Target, the addiction module toxin RelE: MYEIIISEKLSKKLIKLRKKNILQFNAIFKKAEEIQIDPQRYKNLRYPLNNLKRVHIDSHFVLLYSVDEETKTIILEDFIHHDFAY

Starting binder, a nanobody (VHH): EVQLVESGGRLVRTGGSLRLSCAASGDTFRIYAMGWFRQAPGKEREVVAEIIVKLGLTWHADFVKGRFTISRDNAKNTVYLQMNSLKPEDTAVYYCAAVVEPTYIEDADHWGQGTQVTVSS

A model of the two together, with the target as the first chain:
């Protein structure tokens, strides 16, 4: 349905994360599947990042993504500590 | 069940290029990751590259980095290995593998029959 694309920045982080913490990596994978089913489920960030959405992976980290409705594409942008997500 | 079929292995000269294909069939929706391994005579099988299918996330072993590229055709359930700047050391049987659980490709129990790549000096 929606295609998933991963930014280069996130790809590098995920490669390292898979080696260091496969449980957290798999949590991101499961969340990406949820997003693919319901891309609009999670809230947008505030201006000026209001085209980005965030979803919590755990108590400290969030996955940032955007949705291109014209192309039916989900872009996974970054994985960061929630304190830096605004 | 998942079935994997490799193709594209052949004899090439040093410095040449080759693209391997791995077609997946059966319960392909179950596939979490696919990868390429190689085994030279008298050596242990070693992982060459991996792709996490849903995410398109790729990884390449250091000994092939910059020369080999794994990719996927979503429409055909096919994974490729583009091999450039080939060296005699790349001579091996190349295997496609898959996992259906969220684990490392090294734990794969779904394998193709292999395709021979031979690089002449």
């Amino acid at each position: 349905m929606y295609e998933i694309i991963i930014s280069e920045k996130l790809s590098k982080k995920l490669i390292k994360l898979r080696k260091k913490n496969i449980l957290q990596f798999n949590a991101i994978f499961k969340k990406a599947e949820e997003i693919q089913i319901d891309p609009q489920r999670y809230k947008n960030l505030r201006y000026p990042l209001n085209n980005l959405k965030r979803v919590h992976i755990d108590s400290h980290f969030v996955l940032l993504y955007s949705v291109d409705e014209e192309t039916k594409t989900i872009i996974l942008e970054d994985f960061i500590h929630h304190d830096f997500a605004y | 069940e998942v079935q994997l079929v490799e193709s594209g292995g052949r004899l090439v000269r040093t410095g040449g290029s080759l693209r391997l294909s791995c077609a997946a069939s059966g319960d392909t929706f179950r596939i979490y990751a696919m990868g390429w391994f190689r085994q030279a005579p008298g050596k242990e099988r070693e992982v060459v590259a991996e792709i996490i299918v849903k995410l398109g996330l790729t990884w390449h072993a250091d000994f092939v980095k910059g020369r080999f590229t794994i990719s996927r055709d979503n429409a055909k359930n096919t994974v490729y290995l583009q091999m450039n700047s080939l060296k005699p050391e790349d001579t091996a049987v190349y295997y496609c593998a898959a996992v259906v659980e969220p684990t490392y490709i090294e734990d794969a129990d779904h394998w193709g029959q292999g395709t021979q790549v031979t690089v002449s000096s």

The site was a largely helical surface of RelE, where hydrophobic L14, I15, I22, F25, F29 and A32 lay among polar residues such as R18 and N26, with I4 and I6 contributed by a strand. Numbering is sequential along each chain and follows no antibody scheme.

The starting binder set I52, K54, L55, L57 and W59 of CDR2 against this surface, while its E50 formed a salt bridge with target R18. Y32 in CDR1 and P102, T103 and Y104 in CDR3 added hydrogen bonds. All structures, and every verdict on whether binding rose, fell or held, were computed rather than measured.

## Step 1: Y32L and L57Y

With Y32L in CDR1 and L57Y in CDR2, the modelled interaction got far weaker. Binder Y32 had hydrogen-bonded to target N26 and rested on F29, while binder L57 had nestled among target S11, L14, I15 and F25. The variant could not be placed reliably. Tyrosine may have been too bulky at 57, or the ring at 32 may have been missed.

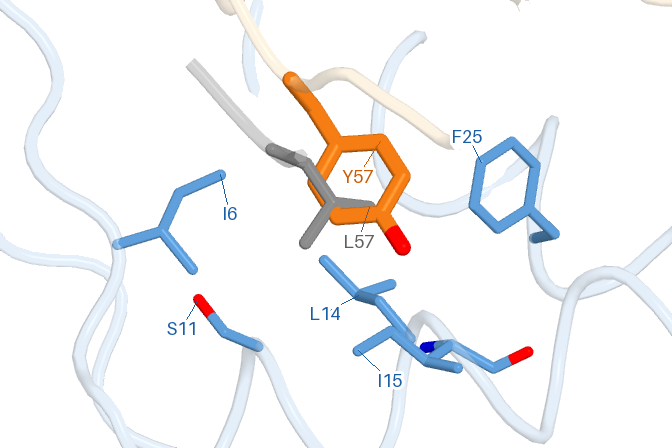
L57Y beside target I6, S11, L14, I15 and F25, with the old side chain gray, the new one orange and target residues blue. Only one of the repeated predictions is pictured each time, with dashes for its possible hydrogen bonds; the text counts only contacts that most of the models share.

## Step 2: I52V and K54L

The CDR2 substitutions I52V and K54L gave a far better predicted binder than the start, and both were carried forward. Binder K54 had touched only target F29, whereas L54 also reached I4, A32 and E33. The smaller V52 kept target F29 but let go of R18, and binder L55 picked up target F25. Replacing a charge with leucine plausibly suited this mostly nonpolar patch, although neither substitution was tested alone.

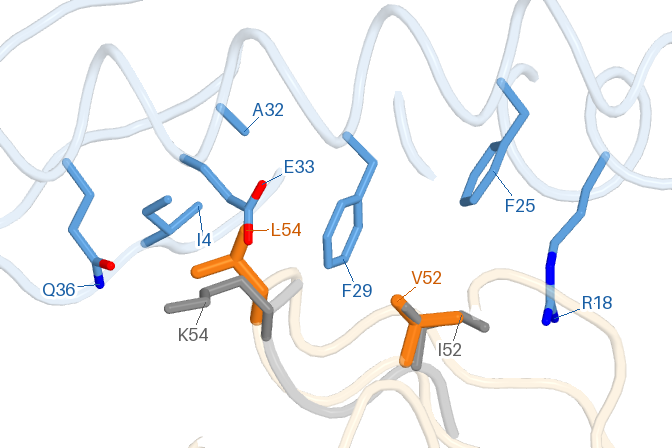
K54L and I52V with target I4, R18, F25, F29, A32 and E33.

## Step 3: V52L and Y104R

The calculation strongly disfavored V52L with Y104R, and the pair was dropped. Binder Y104 had lain against target R18 and I22 and hydrogen-bonded to the R18 backbone. Now the nanobody shifted: R104 formed a salt bridge with target E3, and residue 52 moved from target F29 to I4 and I6. The hydrogen bonds to target N26 disappeared, as did the contact of binder L57 with target I15. The new salt bridge apparently could not repay those losses.

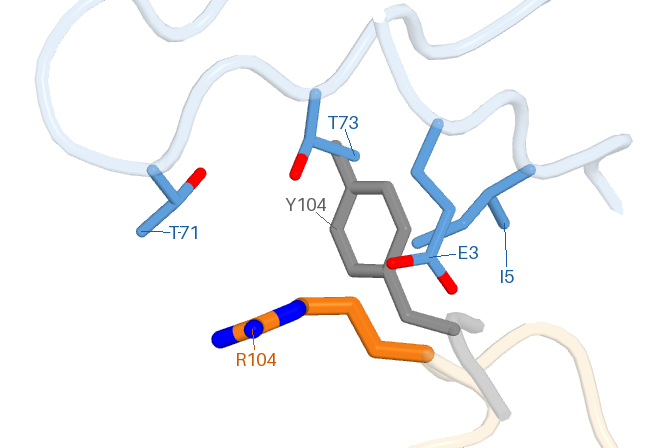
Y104R near target E3, I5, T71 and T73, with the old binder overlaid on the variant's pose.

## Step 4: V52Y and T103E

Combining V52Y and T103E made a much poorer predicted binder than the best design so far. Binder V52 had touched target F29, and the backbone of binder T103 had hydrogen-bonded to target R18. No dependable arrangement emerged for the variant, so crowding by the large ring at 52 was only a guess, inseparable from the effect of the new charge in CDR3.

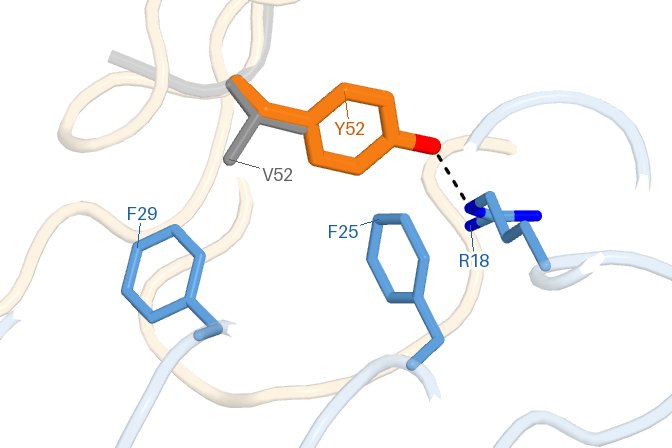
V52Y with target R18, F25 and F29.

## Step 5: Y32L and E50W

Y32L together with E50W weakened the modelled interaction greatly. The pair removed both the binder's tyrosine at target N26 and F29 and its salt bridge to target R18, and the position of the nanobody became uncertain. Tryptophan offered bulk but no negative charge to pair with arginine, though either substitution could have been responsible.

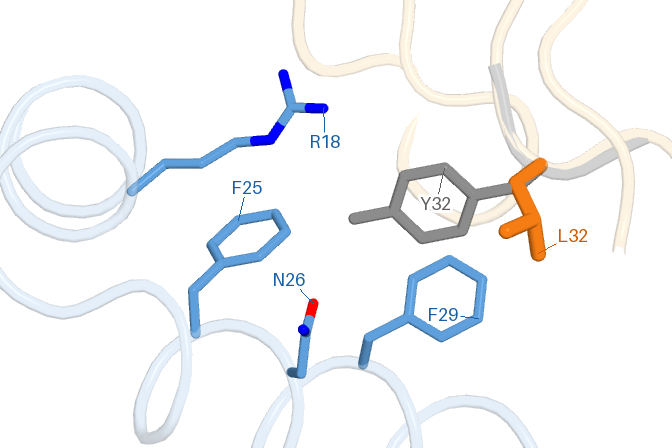
Y32L, overlaid on the earlier design's pose, with target R18, F25, N26 and F29.

## Step 6: L55Y and T58M

L55Y and T58M, both in CDR2, were disfavored by the calculation. Binder L55 had contacted target F25 and F29, while Y55 met I6 and F29. Residue 58 only grazed target I15 in either form. Binder E50 gained a salt bridge to target K19, but binder Y32 lost target N26 and F29, and binder V52 traded F29 for R18. The larger ring may have unsettled its neighbours around target F29.

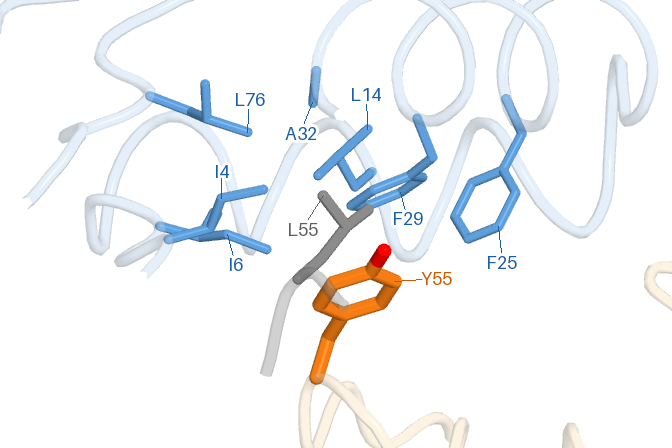
L55Y among target I4, I6, L14, F25, F29, A32 and L76.

## Step 7: Y32Q and P102N

The variant carrying Y32Q and P102N was a poorer predicted binder. Q32 still touched target F29 but made no hydrogen bond to N26. N102 kept the backbone bond to target N26, leaned on N26 and F29, and hydrogen-bonded to R18. Binder E50 again reached target K19, while binder Y104 lost its hold on target R18. The added polar contacts seemed not to make up for those given up.

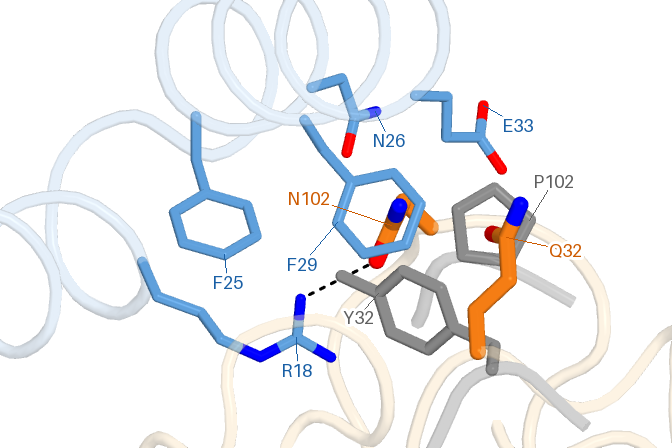
P102N and Y32Q with target R18, F25, N26, F29 and E33.

## Step 8: Y32F and T103V

Y32F and T103V left the modelled interaction about as strong as before, and were not kept. Lacking a hydroxyl, F32 lost the bond to target N26 but lay against F25 and F29. V103 retained the bond to target R18, which ran through the binder's backbone and so needed no threonine. Elsewhere, binder R72 gained polar contacts with target E3 and I4, perhaps offsetting the hydrogen bonds lost by binder P102 and Y104.

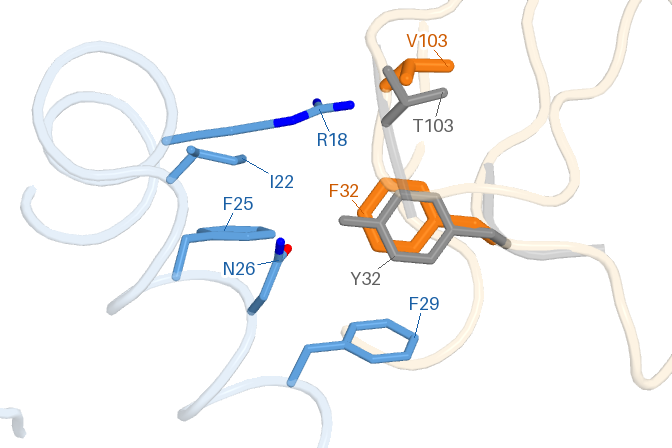
Y32F and T103V with target R18, I22, F25, N26 and F29.

## Step 9: V99L and P102L

After V99L and P102L in CDR3, the modelled interaction got stronger, and this became the best design so far. L102 preserved the backbone bond to target N26 and added side-chain contact with N26, F29 and K30. L99 just brushed target R18, where valine had made no consistent contact. Binder Y32 switched its hydrogen bond from target N26 to R18. Wider coverage of the helix by L102 was a plausible cause, but a contribution from L99 could not be excluded.

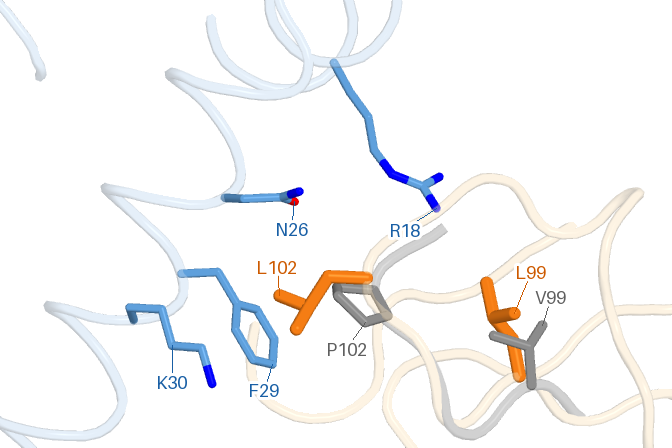
P102L and V99L with target R18, N26, F29 and K30.

## Step 10: L57Y and Y104V

Compared with that design, L57Y plus Y104V was heavily disfavored by the calculation. Binder L57 had fitted among target I6, S11, L14, I15 and F25, and binder Y104 had engaged target I22 and the R18 backbone. As in step 1, a variant containing Y57 had no trustworthy placement. This suggested a space better suited to leucine, although both attempts carried a second substitution.

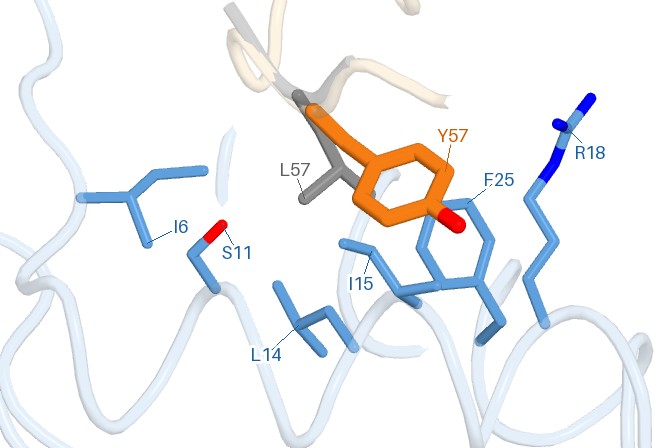
L57Y, overlaid on the earlier design's pose, with target I6, S11, L14, I15, R18 and F25.

## Step 11: V52I and Y104P

Predicted binding was essentially unchanged by V52I and Y104P, so the step 9 design stayed. I52 reached target R18 and F25 as well as F29. P104 remained against target I22 but lacked the bond to the R18 backbone. Binder W59 gained target K19, and binder L55 lost target F25. Either the tyrosine's hydrogen bond mattered little, or the new contacts balanced its loss.

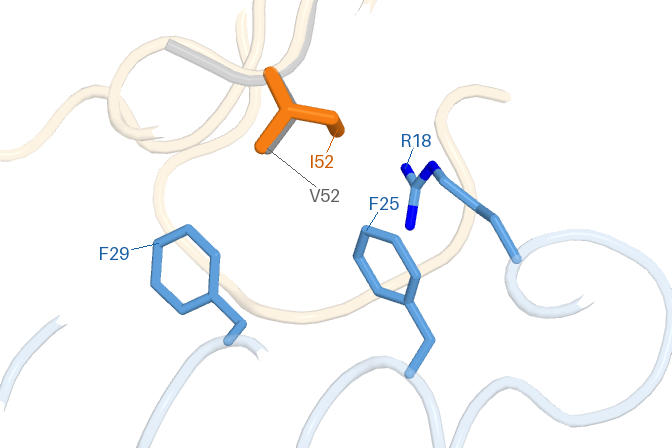
V52I with target R18, F25 and F29.

## Step 12: V52I and Y104N

Paired instead with Y104N, V52I was again neither favored nor disfavored by the calculation, and neither substitution was kept. I52 added target R18 to its contact with F29, while N104 only skimmed target R18 and I22. A large ring at binder position 104 thus appeared dispensable, at least with isoleucine at 52.

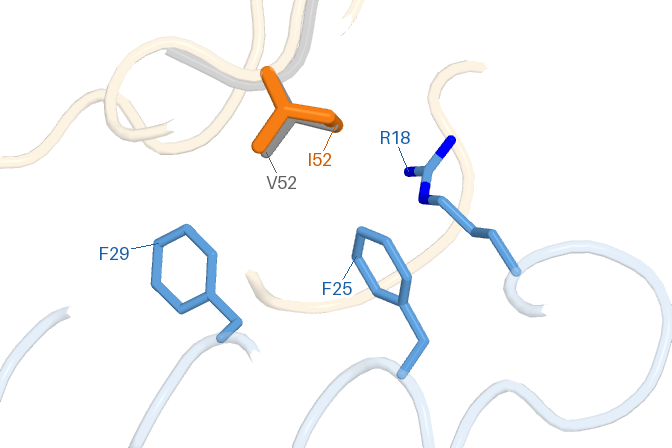
V52I beside target R18, F25 and F29.

## Step 13: Y32F and L54I

Y32F and L54I produced a poorer predicted binder. F32 stayed on target F25 and F29 and touched R18, but could no longer hydrogen-bond to it. I54 kept target F29 and E33, yet exchanged I4 and A32 for the polar Q36. Since Y32F had been tolerated in step 8, isoleucine's different branching was a reasonable suspect. However, the hydroxyl of binder Y32 had changed partners since then and might also have mattered.

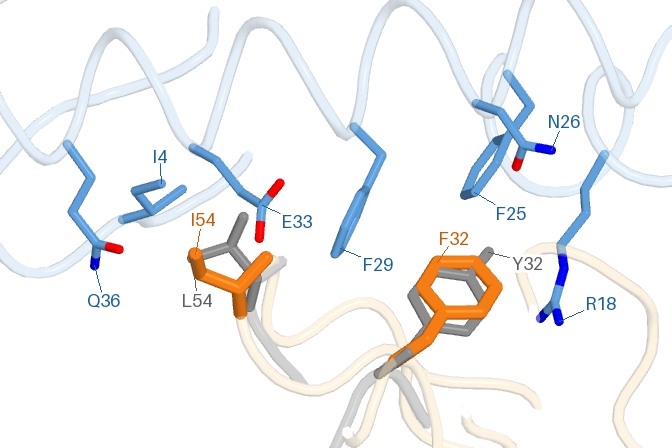
L54I and Y32F with target I4, R18, F25, F29, E33 and Q36.

## Step 14: L102Y and Y104N

With L102Y and Y104N in CDR3, the modelled interaction became much weaker. Y102 kept leucine's contacts with target N26, F29 and K30 and added a hydrogen bond to E33. N104 lost the bond to the target R18 backbone and scarcely reached I22. The contacts did not explain so large a drop. Step 12 pointed toward Y102 as the cause, unless I52 had been compensating for N104 there.

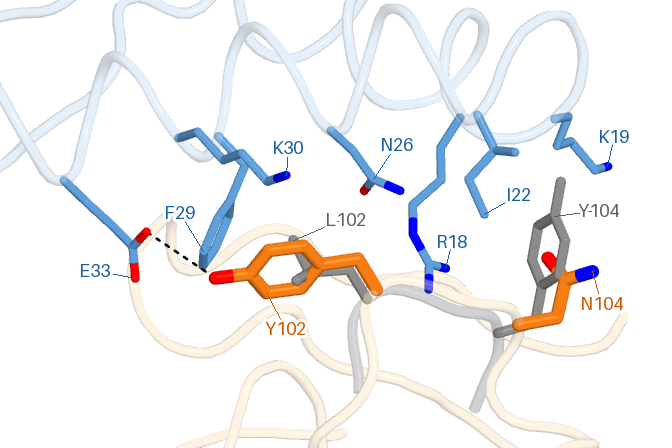
L102Y and Y104N with target R18, I22, N26, F29, K30 and E33.

## Step 15: Y32V and E50A

The calculation judged Y32V with E50A far less favorable than the best design so far. Binder Y32 and E50 had both held target R18, by a hydrogen bond and a salt bridge respectively, and the ring had also covered target F25 and F29. The small nonpolar replacements could supply neither polar bond, which may be why no reliable complex was found.

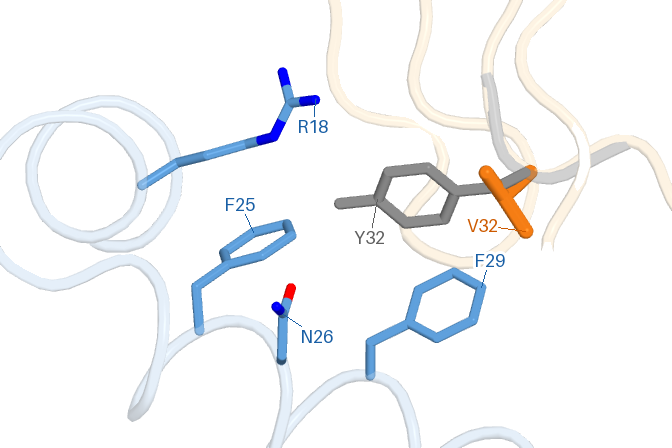
Y32V, overlaid on the earlier design's pose, with target R18, F25, N26 and F29.

## Step 16: L54M and L55K

L54M and L55K yielded a far poorer predicted binder. Between them, the binder's leucines had covered target I4, I6, F25, F29, A32 and E33, and the variant had no well-defined binding position. Burying lysine's charge in this largely hydrophobic patch would probably have been costly, though the more flexible methionine may have contributed.

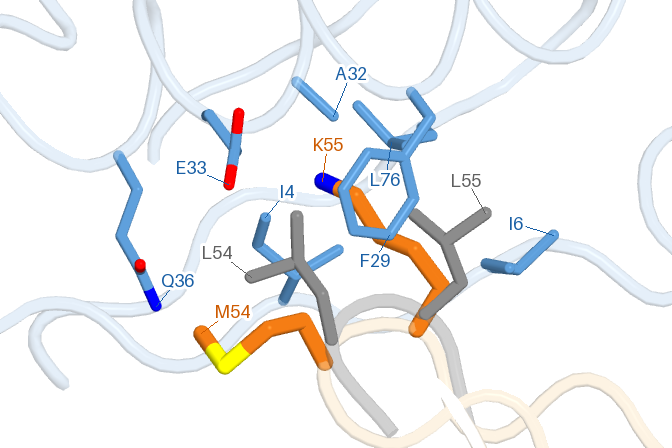
L54M and L55K, overlaid on the earlier design's pose, with target I4, I6, F29, A32 and E33.

## The final design and what the predictions favored

The best design overall came from step 9 and carried I52V, K54L, V99L and P102L. It was a far better predicted binder than the start, with a confidently modelled interface.

Final sequence: EVQLVESGGRLVRTGGSLRLSCAASGDTFRIYAMGWFRQAPGKEREVVAEIVVLLGLTWHADFVKGRFTISRDNAKNTVYLQMNSLKPEDTAVYYCAALVELTYIEDADHWGQGTQVTVSS

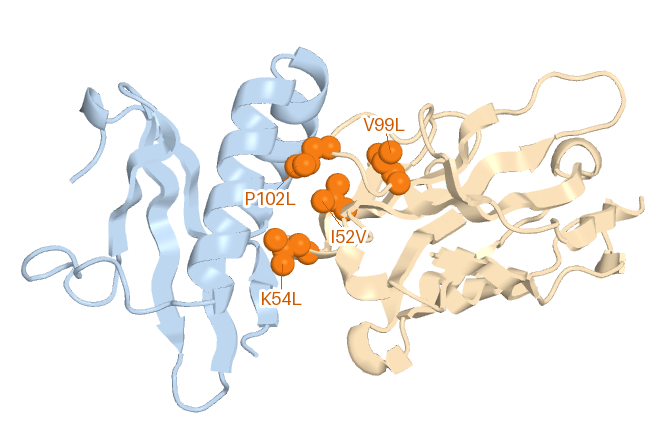
The whole final complex, with the target pale blue, the binder pale orange and the side chains that differ from the start as orange spheres.

The predictions favored aliphatic side chains over the hydrophobic surface around target F25 and F29. Binder leucines carried much of this interface: L54 toward target I4 and A32, L55 toward I6, L57 toward L14 and I15, and L102 along N26 and K30. Valine or isoleucine served at binder position 52.

Target R18 was the polar anchor, held by the binder's acidic E50, the hydroxyl of Y32 and the backbone at 103. Every variant that maintained or improved predicted binding kept E50 and an aromatic ring at 32. Binder position 104 was more permissive, accepting proline or asparagine alongside I52.

Because substitutions came in pairs, the cautions remained inferences. The predictions argued against tyrosine at binder positions 52, 55, 57 or 102, leucine at 52, replacing L54, introducing charge at 55, 103 or 104, and giving up either the acid at 50 or the ring at 32.